Side-chain replacements in a nanobody modelled against a bacterial ArsR/SmtB regulator

The site examined here, on a bacterial metalloregulatory transcription factor of the ArsR/SmtB family, posed a problem of mixed chemistry. Its helices offered leucine and alanine beside lysines, while its loops carried acidic and basic side chains. A binder had to cover the nonpolar surface without stranding charges away from water or a partner.

The target sequence was: MKLLIEQLLDMLKALSDKTRFRIFWILQKADAELCVCEIIDALDENQYNVSRHLKILKFSGLVKERKQGKFVYYSISRAGTKVYQALLDMVSSISDKQLPYDAYRLKQRLARRVNGRCVIGMH

The starting nanobody (VHH) was: EVQLQASGGGLVQAGGSLRLSCAASRSDLSGRMRGWYRQAPGKQRELVASITSNGLTIYPDSVKGRFAISRDNAENTVYLQMNSLKPEDTAVYYCNTSSYGDGQFWGQGTQVTVSS

The two are predicted to dock like this:
């Protein structure tokens, strides 16, 4: 069993990296599941770096993972604690103007969805 | 269970306009990502417009500048304003809502037919 302060510190450590912050930011911006290829394209980053960072975010409790067929999806975990909500509010206060290319690429990638689902291979 | 009610379809001449609406039966859908998809015969449902909980709007190039998605103050109803309609816009239009890991909920379609 982990104390609330330790959970908070794990989440703060996970968010202290620019790439992981950008991943969490686009996930809260979409407020929906994103597949790994959508995240890669939104950040314009290489696949194995994004995958490594996603595992760190998952282990911190900031994001959830869901596998469906050949796709792996991530979303904000929406943990029910006050500390999680405070972190989410803090991240969401960062406007699109601070991450304009991430915001733009996210919009472009989501526009390609078919049947509400991710399309493979768009990077 | 989520019920989505789509309306506003019909027959219209090319160059005309239609406004689609999609009302959610449950108030707990407020703030979820909402979208419009269309399906022509023999094709998959393709995105037409969506709006995120934070107000980000998303359009494919095929409709950008002609279609506009919006939602009401209560966020229970989303609208799709379709202007400068073309025969290739002819399709059944579906609205959906995304959830956190629960998958998607889809409404009944509404037919849009654009005659030349």
């Amino acid at each position: 069993m982990k104390l609330l302060i330790e959970q908070l510190l794990d989440m703060l450590k996970a968010l202290s990296d620019k790439t992981r912050f950008r991943i969490f930011w686009i996930l809260q911006k979409a407020d929906a599941e994103l597949c790994v290829c959508e995240i890669i394209d939104a950040l314009d980053e290489n696949q194995y770096n994004v995958s490594r960072h996603l595992k760190i975010l998952k282990f911190s409790g900031l994001v959830k993972e869901r596998k469906q067929g050949k796709f792996v999806y991530y979303s904000i975990s929406r943990a029910g604690t006050k500390v999680y909500q405070a972190l989410l509010d803090m991240v969401s206060s960062i406007s699109d103007k601070q991450l304009p290319y991430d915001a733009y690429r996210l919009k472009q990638r989501l526009a390609r969805r078919v049947n509400g689902r991710c399309v493979i291979g768009m990077h | 269970e989520v019920q989505l009610q789509a309306s506003g379809g019909g027959l219209v001449q090319a160059g005309g306009s239609l406004r689609l609406s999609c009302a959610a039966s449950r108030s707990d859908l407020s703030g979820r990502m909402r979208g419009w998809y269309r399906q022509a015969p023999g094709k998959q449902r393709e995105l037409v417009a969506s709006i995120t909980s934070n107000g980000l709007t998303i359009y494919p190039d095929s409709v950008k500048g002609r279609f506009a998605i919006s939602r009401d103050n209560a966020e229970n109803t989303v609208y799709l304003q379709m202007n400068s309609l073309k025969p290739e816009d002819t399709a059944v239009y579906y609205c959906n809502t995304s959830s956190y890991g629960d998958g998607q909920f889809w409404g009944q379609g509404t037919q849009v037919t654009v005659s030349s």

Residues were numbered sequentially along each chain, not by an antibody convention. All structures were predicted, and every effect on binding was computed from them rather than measured.

Initially, the binder's CDR2 met the target at Q28 to D31 and the helix bearing K107, L110 and A111. CDR3 reached target D31, R78, N115 and G116, and the framework lay against A111 and V114 to G116. Each variant was compared with the parent sequence, the best design up to that point.

1. L56F+I58V altered CDR2, where L56 had packed against target K29 and K107, and I58 against K107, L110 and A111. The predicted effect was much stronger binding, and the variant became the parent. F56 added target L106 and V58 kept the isoleucine's partners, although binder N54 lost its hydrogen bond to the target's Q28 backbone. The ring plausibly covered more nonpolar surface, but the two replacements were not separated.

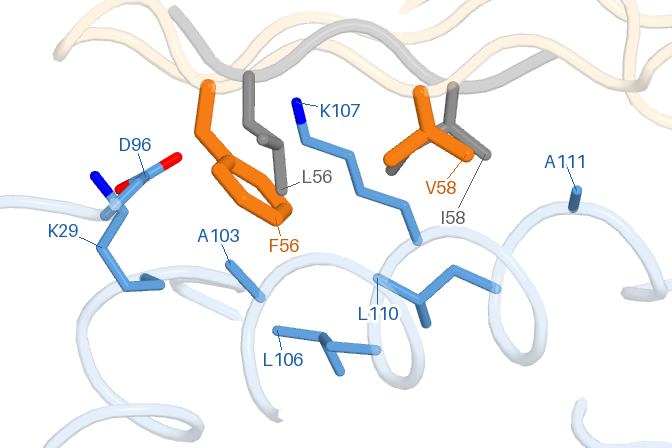
L56F+I58V near target K29, L106, K107, L110 and A111, with old side chains in gray, new ones in orange and target residues in blue. Each close-up shows one of several predicted models, with close polar atoms joined by dashes; only those that persist from model to model count as bonds in the text.

2. G31R+F56H replaced a CDR1 glycine that grazed target D31 and the phenylalanine lying on K29, L106 and K107. The binder appeared in prediction to bind far less tightly. No reliable pose emerged. Histidine may have been too polar for that patch, or arginine too bulky for the glycine's place.

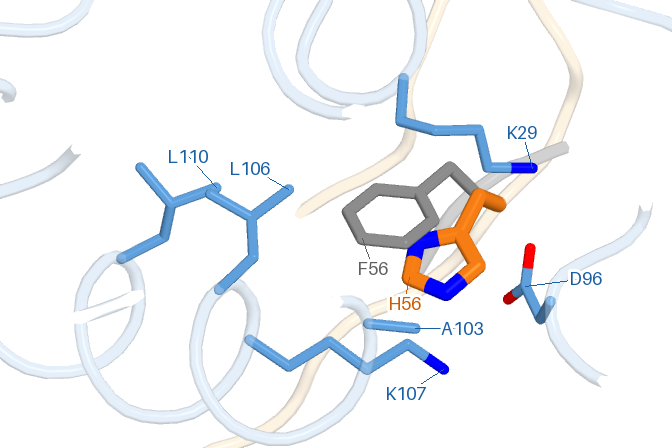
F56H overlaid on the parent's pose, near target K29, L106 and K107.

3. S30R+S53R+S98E exchanged three serines: S30 in CDR1 had no stable contact, while S53 in CDR2 and S98 in CDR3 only brushed target D31. The interface was predicted to become stronger, and all three were carried forward. R53 formed a salt bridge with target D31, E98 packed against A32, and binder Q104 gained a hydrogen bond to the G116 backbone. R30 made no lasting contact. Charge pairing was a plausible, though unisolated, source of the gain.

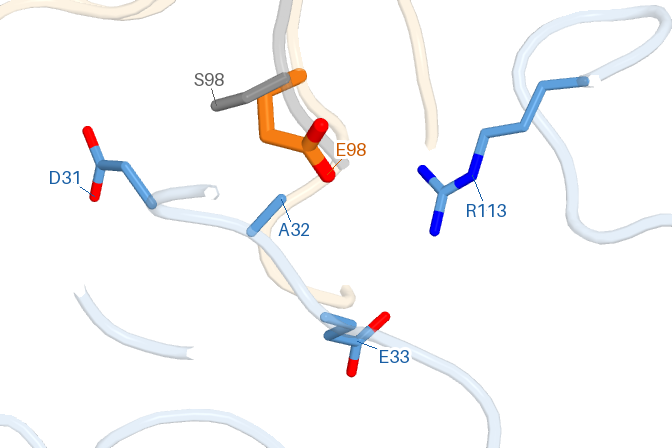
S98E beside target D31, A32, E33 and R113.

4. M33R+D102G changed a CDR1 and a CDR3 residue, neither in steady contact with the target. Modelled against the target, the variant showed a loss in affinity. R33 hydrogen-bonded to the target's A30 backbone and G102 skimmed E33 and R66, but binder R34 lost its salt bridge and hydrogen bond to D31. That exchange, or a loop loosened by glycine, could have been responsible.

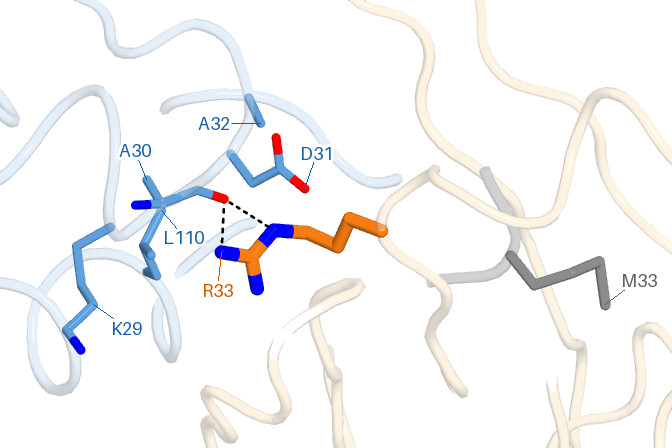
M33R near target A30, D31 and A32, with the parent overlaid on the variant's pose.

5. R34E+Y100W replaced the CDR1 arginine that bonded to the target's A30 and D31 backbone and paired with the D31 carboxylate, along with the CDR3 tyrosine resting on D31 and R78. Binding was expected to become much weaker. The complex could not be modelled with confidence. Glutamate would probably have repelled target D31, and tryptophan may also have fitted poorly.

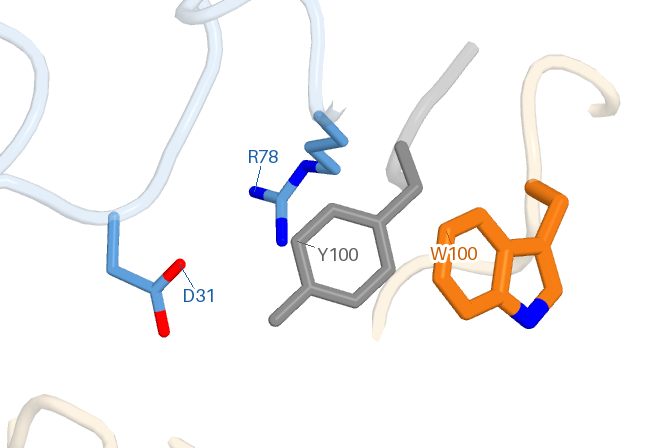
Y100W overlaid on the parent's pose, beside target D31 and R78.

6. R53L+E98L+G101N replaced the arginine paired with target D31, the glutamate against A32 and a CDR3 glycine at the edge of E33 and R66. The modelled binder appeared to hold the target far less tightly and found no dependable position. Two leucines presumably suited this charged loop badly, although the asparagine could have contributed.

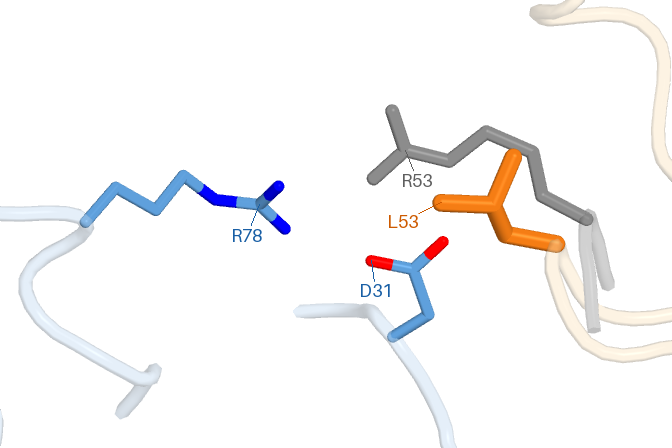
R53L overlaid on the parent's pose, beside target D31 and R78.

7. N54Y+F56D altered CDR2, where N54 lightly touched target Q28 and K29, and F56 covered K29, L106 and K107. The predicted interface became much weaker. D56 formed a salt bridge with target K29 but gave up L106 and K107, while Y54 merely grazed Q28 and D31. Binder R53 gained packing and a backbone hydrogen bond with target D31. The new polar contacts apparently could not repay the lost nonpolar cover.

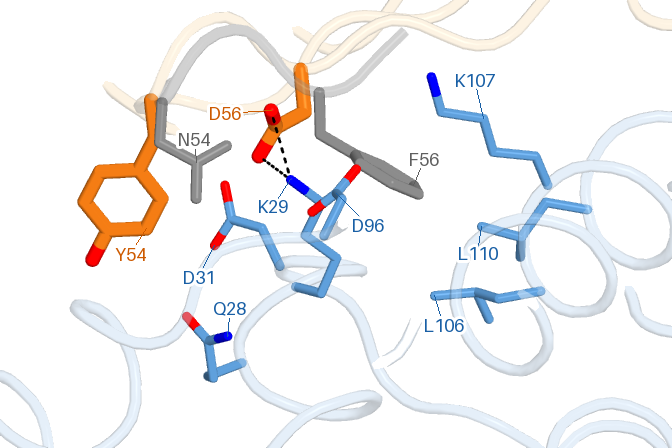
N54Y+F56D near target Q28, K29, D31, L106 and K107.

8. Y59W+G101L enlarged two peripheral residues, Y59 of CDR2 beside target A111 and G101 beside E33 and R66. The computed result was lower affinity. W59 still scarcely reached the target and L101 made no stable contact. Binder T52 lost its packing on target D31, and Q104 its hydrogen bond to G116, suggesting that the added bulk disturbed other contacts without supplying any.

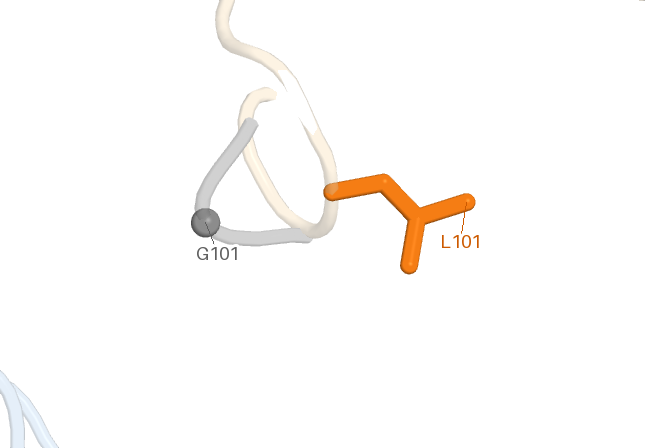
G101L, with the parent overlaid on the variant's pose and no target residue close enough to be drawn.

9. V58L+S99A replaced the valine on target K107, L110 and A111 and a CDR3 serine that just reached E33. The expected effect was a large weakening of binding, with no trustworthy pose. Since both isoleucine and valine had been accommodated, position 58 may have preferred a β-branched side chain, but loss of the serine hydroxyl was another possible cause.

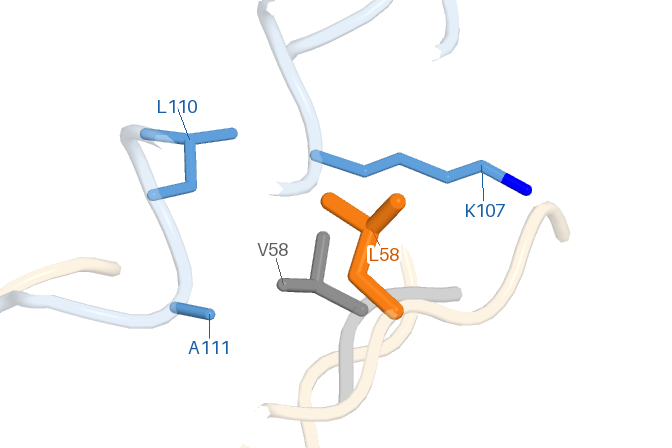
V58L overlaid on the parent's pose, near target K107, L110 and A111.

10. R53Y+E98D exchanged the arginine that paired with target D31 and shortened the glutamate lying on A32. In the model, the binder appeared to bind much less tightly, and its placement was uncertain. Tyrosine could not supply a positive charge, and aspartate kept the negative charge at shorter reach; either might have mattered.

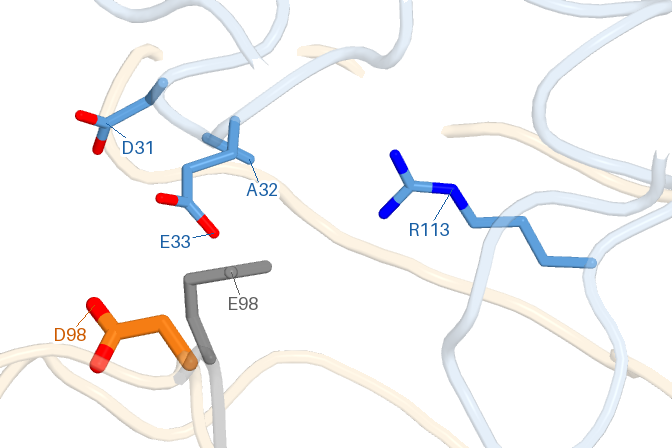
E98D overlaid on the parent's pose, near target D31, A32, E33 and R113.

11. F56Y+T57V added a hydroxyl to the ring on target K29, L106 and K107, and removed one from the adjacent threonine, which grazed K107. The interface was computed to become much weaker. Both new residues kept the same partners, so the contacts did not explain the loss. A hydroxyl at position 56 may have been costly to shield from water.

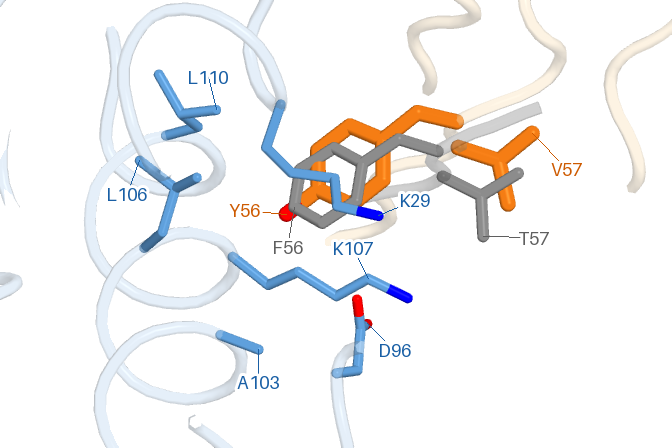
F56Y+T57V near target K29, A103, L106 and K107.

12. T52I+G101S changed the CDR2 threonine packed against target D31 and the glycine bordering E33 and R66. Modelling indicated a large loss in affinity and gave no convincing pose. Isoleucine might have crowded the target's aspartate, or CDR3 might have needed the backbone freedom of glycine.

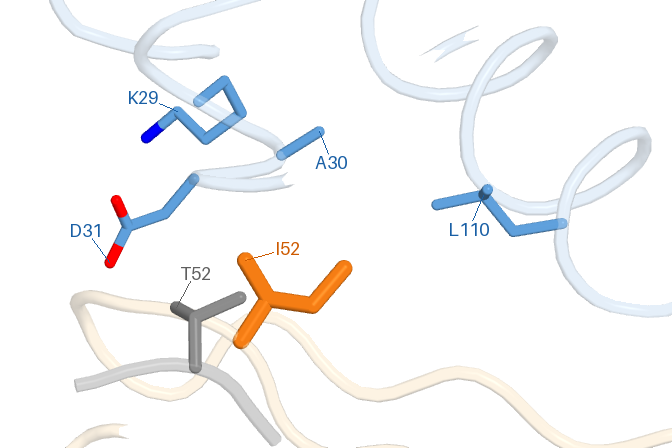
T52I beside target K29, A30, D31 and L110.

13. F56L+T57V restored the original leucine in place of the ring on target K29, L106 and K107, and again replaced the threonine near K107. Binding was predicted to weaken. The partners of both positions were unchanged, and binder N54 regained its hydrogen bond to the target's Q28 backbone. Because variant 11 shared T57V and fared worse, leucine seemed better tolerated than tyrosine at position 56. The cost of T57V itself remained unknown.

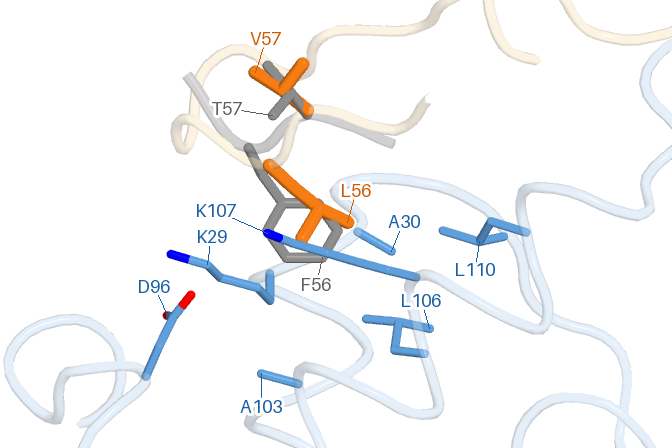
F56L+T57V near target K29, L106, K107 and L110.

14. F56Y+S99N+Q104I altered the ring on target K29, L106 and K107, the serine near E33, and the CDR3 glutamine hydrogen-bonded to the G116 backbone. The binder was expected to bind far less tightly. Y56 kept its partners and N99 gained a hydrogen bond to target E33, while I104 packed on G116 without bonding to it. The lost bond and the tyrosine hydroxyl were both plausible liabilities.

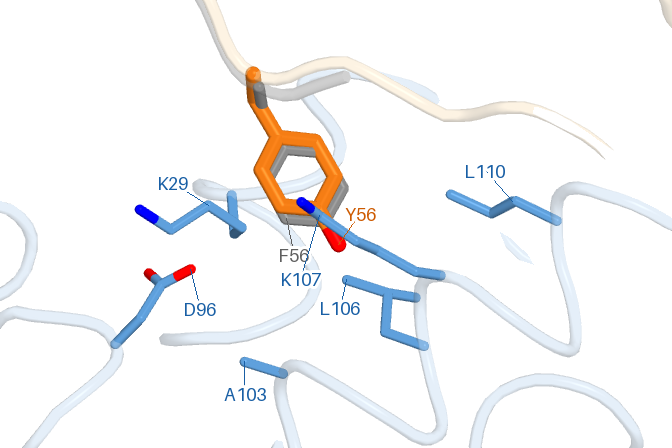
F56Y near target K29, A103, L106 and K107.

15. R34M+Y100S replaced the arginine bonded to target A30 and D31 and the tyrosine packed on D31 and R78. The modelled interface became much weaker, and no pose could be assigned confidently. Methionine lacked the charge and serine the ring, so the binder probably lost two holds on target D31 at once.

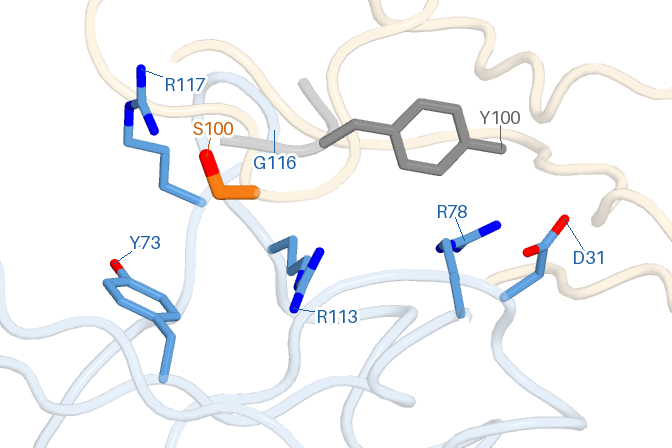
Y100S overlaid on the parent's pose, near target D31 and R78.

16. R34M+T52G+N54K changed the same arginine, the threonine on target D31 and the asparagine at the margin of Q28 and K29. The prediction was a large drop in affinity, without a credible pose. Removing the arginine may have left target D31 less well paired, and the new lysine could have been repelled by K29.

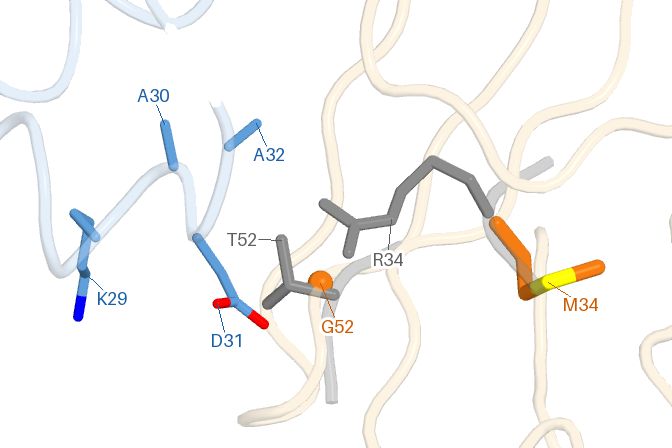
R34M+T52G overlaid on the parent's pose, near target K29, A30, D31 and A32.

17. M33R+T52G replaced the methionine that had no steady target contact and the threonine on target D31. The computed effect was stronger binding, and this variant became the parent. R33 hydrogen-bonded to the target's A30 backbone and packed on A32, while G52 barely reached D31. Binder R53 gained a backbone hydrogen bond to target D31, N54 bonded to the K29 backbone, and E98 paired with R113. Binder R34 lost its bonds to D31, as in variant 4, so that loss was evidently tolerable. Glycine may have made room for the arginine; each replacement had earlier appeared in a less favorable combination.

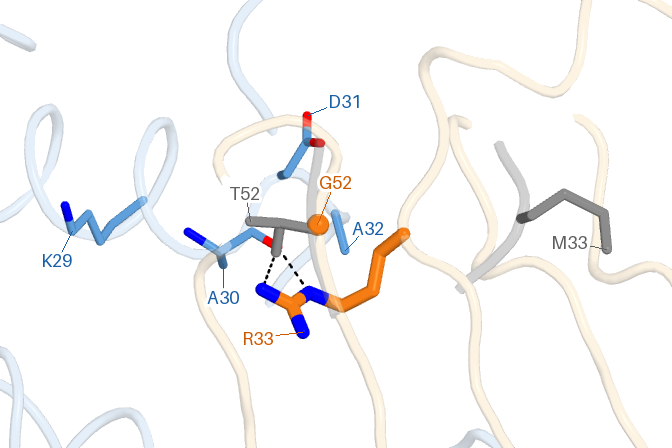
M33R+T52G near target K29, A30, D31 and A32, with the previous design overlaid on the variant's pose.

18. G31H+V58W enlarged the glycine that skimmed target D31 and R78 and the valine on K107, L110 and A111. The binder appeared, by computation, to bind far less tightly and had no well-defined pose. Tryptophan was probably too large for the space against the helix, though histidine might also have crowded CDR1.

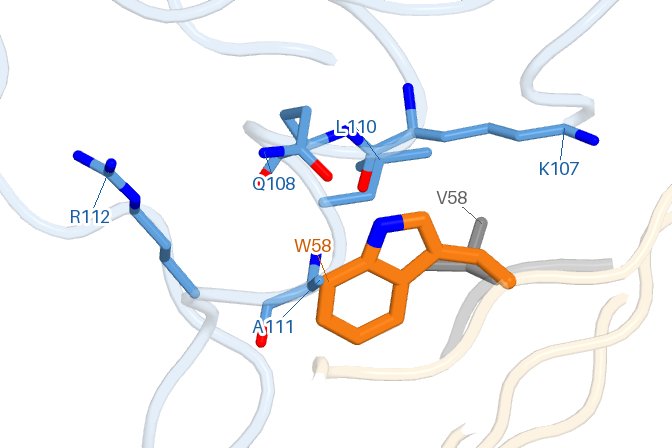
V58W overlaid on the parent's pose, near target K107, Q108, L110 and A111.

The best design overall was variant 17, carrying S30R+M33R+T52G+S53R+L56F+I58V+S98E. Its interface was modelled with confidence, and it was predicted to bind much more strongly than the starting nanobody.

Its sequence was: EVQLQASGGGLVQAGGSLRLSCAASRSDLRGRRRGWYRQAPGKQRELVASIGRNGFTVYPDSVKGRFAISRDNAENTVYLQMNSLKPEDTAVYYCNTESYGDGQFWGQGTQVTVSS

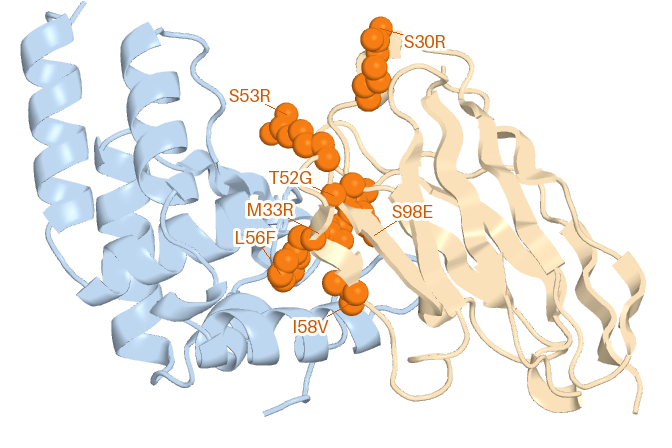
The final complex, with the target in pale blue, the binder in pale orange and side chains differing from the start as orange spheres.

The predictions favored compact nonpolar cover of the target's helices: phenylalanine at binder position 56 against K29, L106 and K107, and valine at 58 against K107, L110 and A111. Around the target's K29 to A32 stretch they favored polar partners, with R33 and N54 bonding to the backbone and R53 meeting D31 through its own backbone, though close to the like charge of target R78. In CDR3, E98 paired with target R113, Y100 bonded to D31 and R78, and Q104 bonded to G116. Framework residues Y37, Q44, R45, L47 and W106, never varied, held target A111 and R113 to G116.

The predictions disfavored variants with polar or charged groups at binder position 56, leucine or tryptophan at 58, or side chains added to G31 or G101, as well as those replacing R34, R53, E98 or Y100. Glycine at 52 was favored in company with R33. Because every variant combined replacements, these preferences remained inferences about combinations, and a new salt bridge or hydrogen bond did not by itself ensure a predicted gain.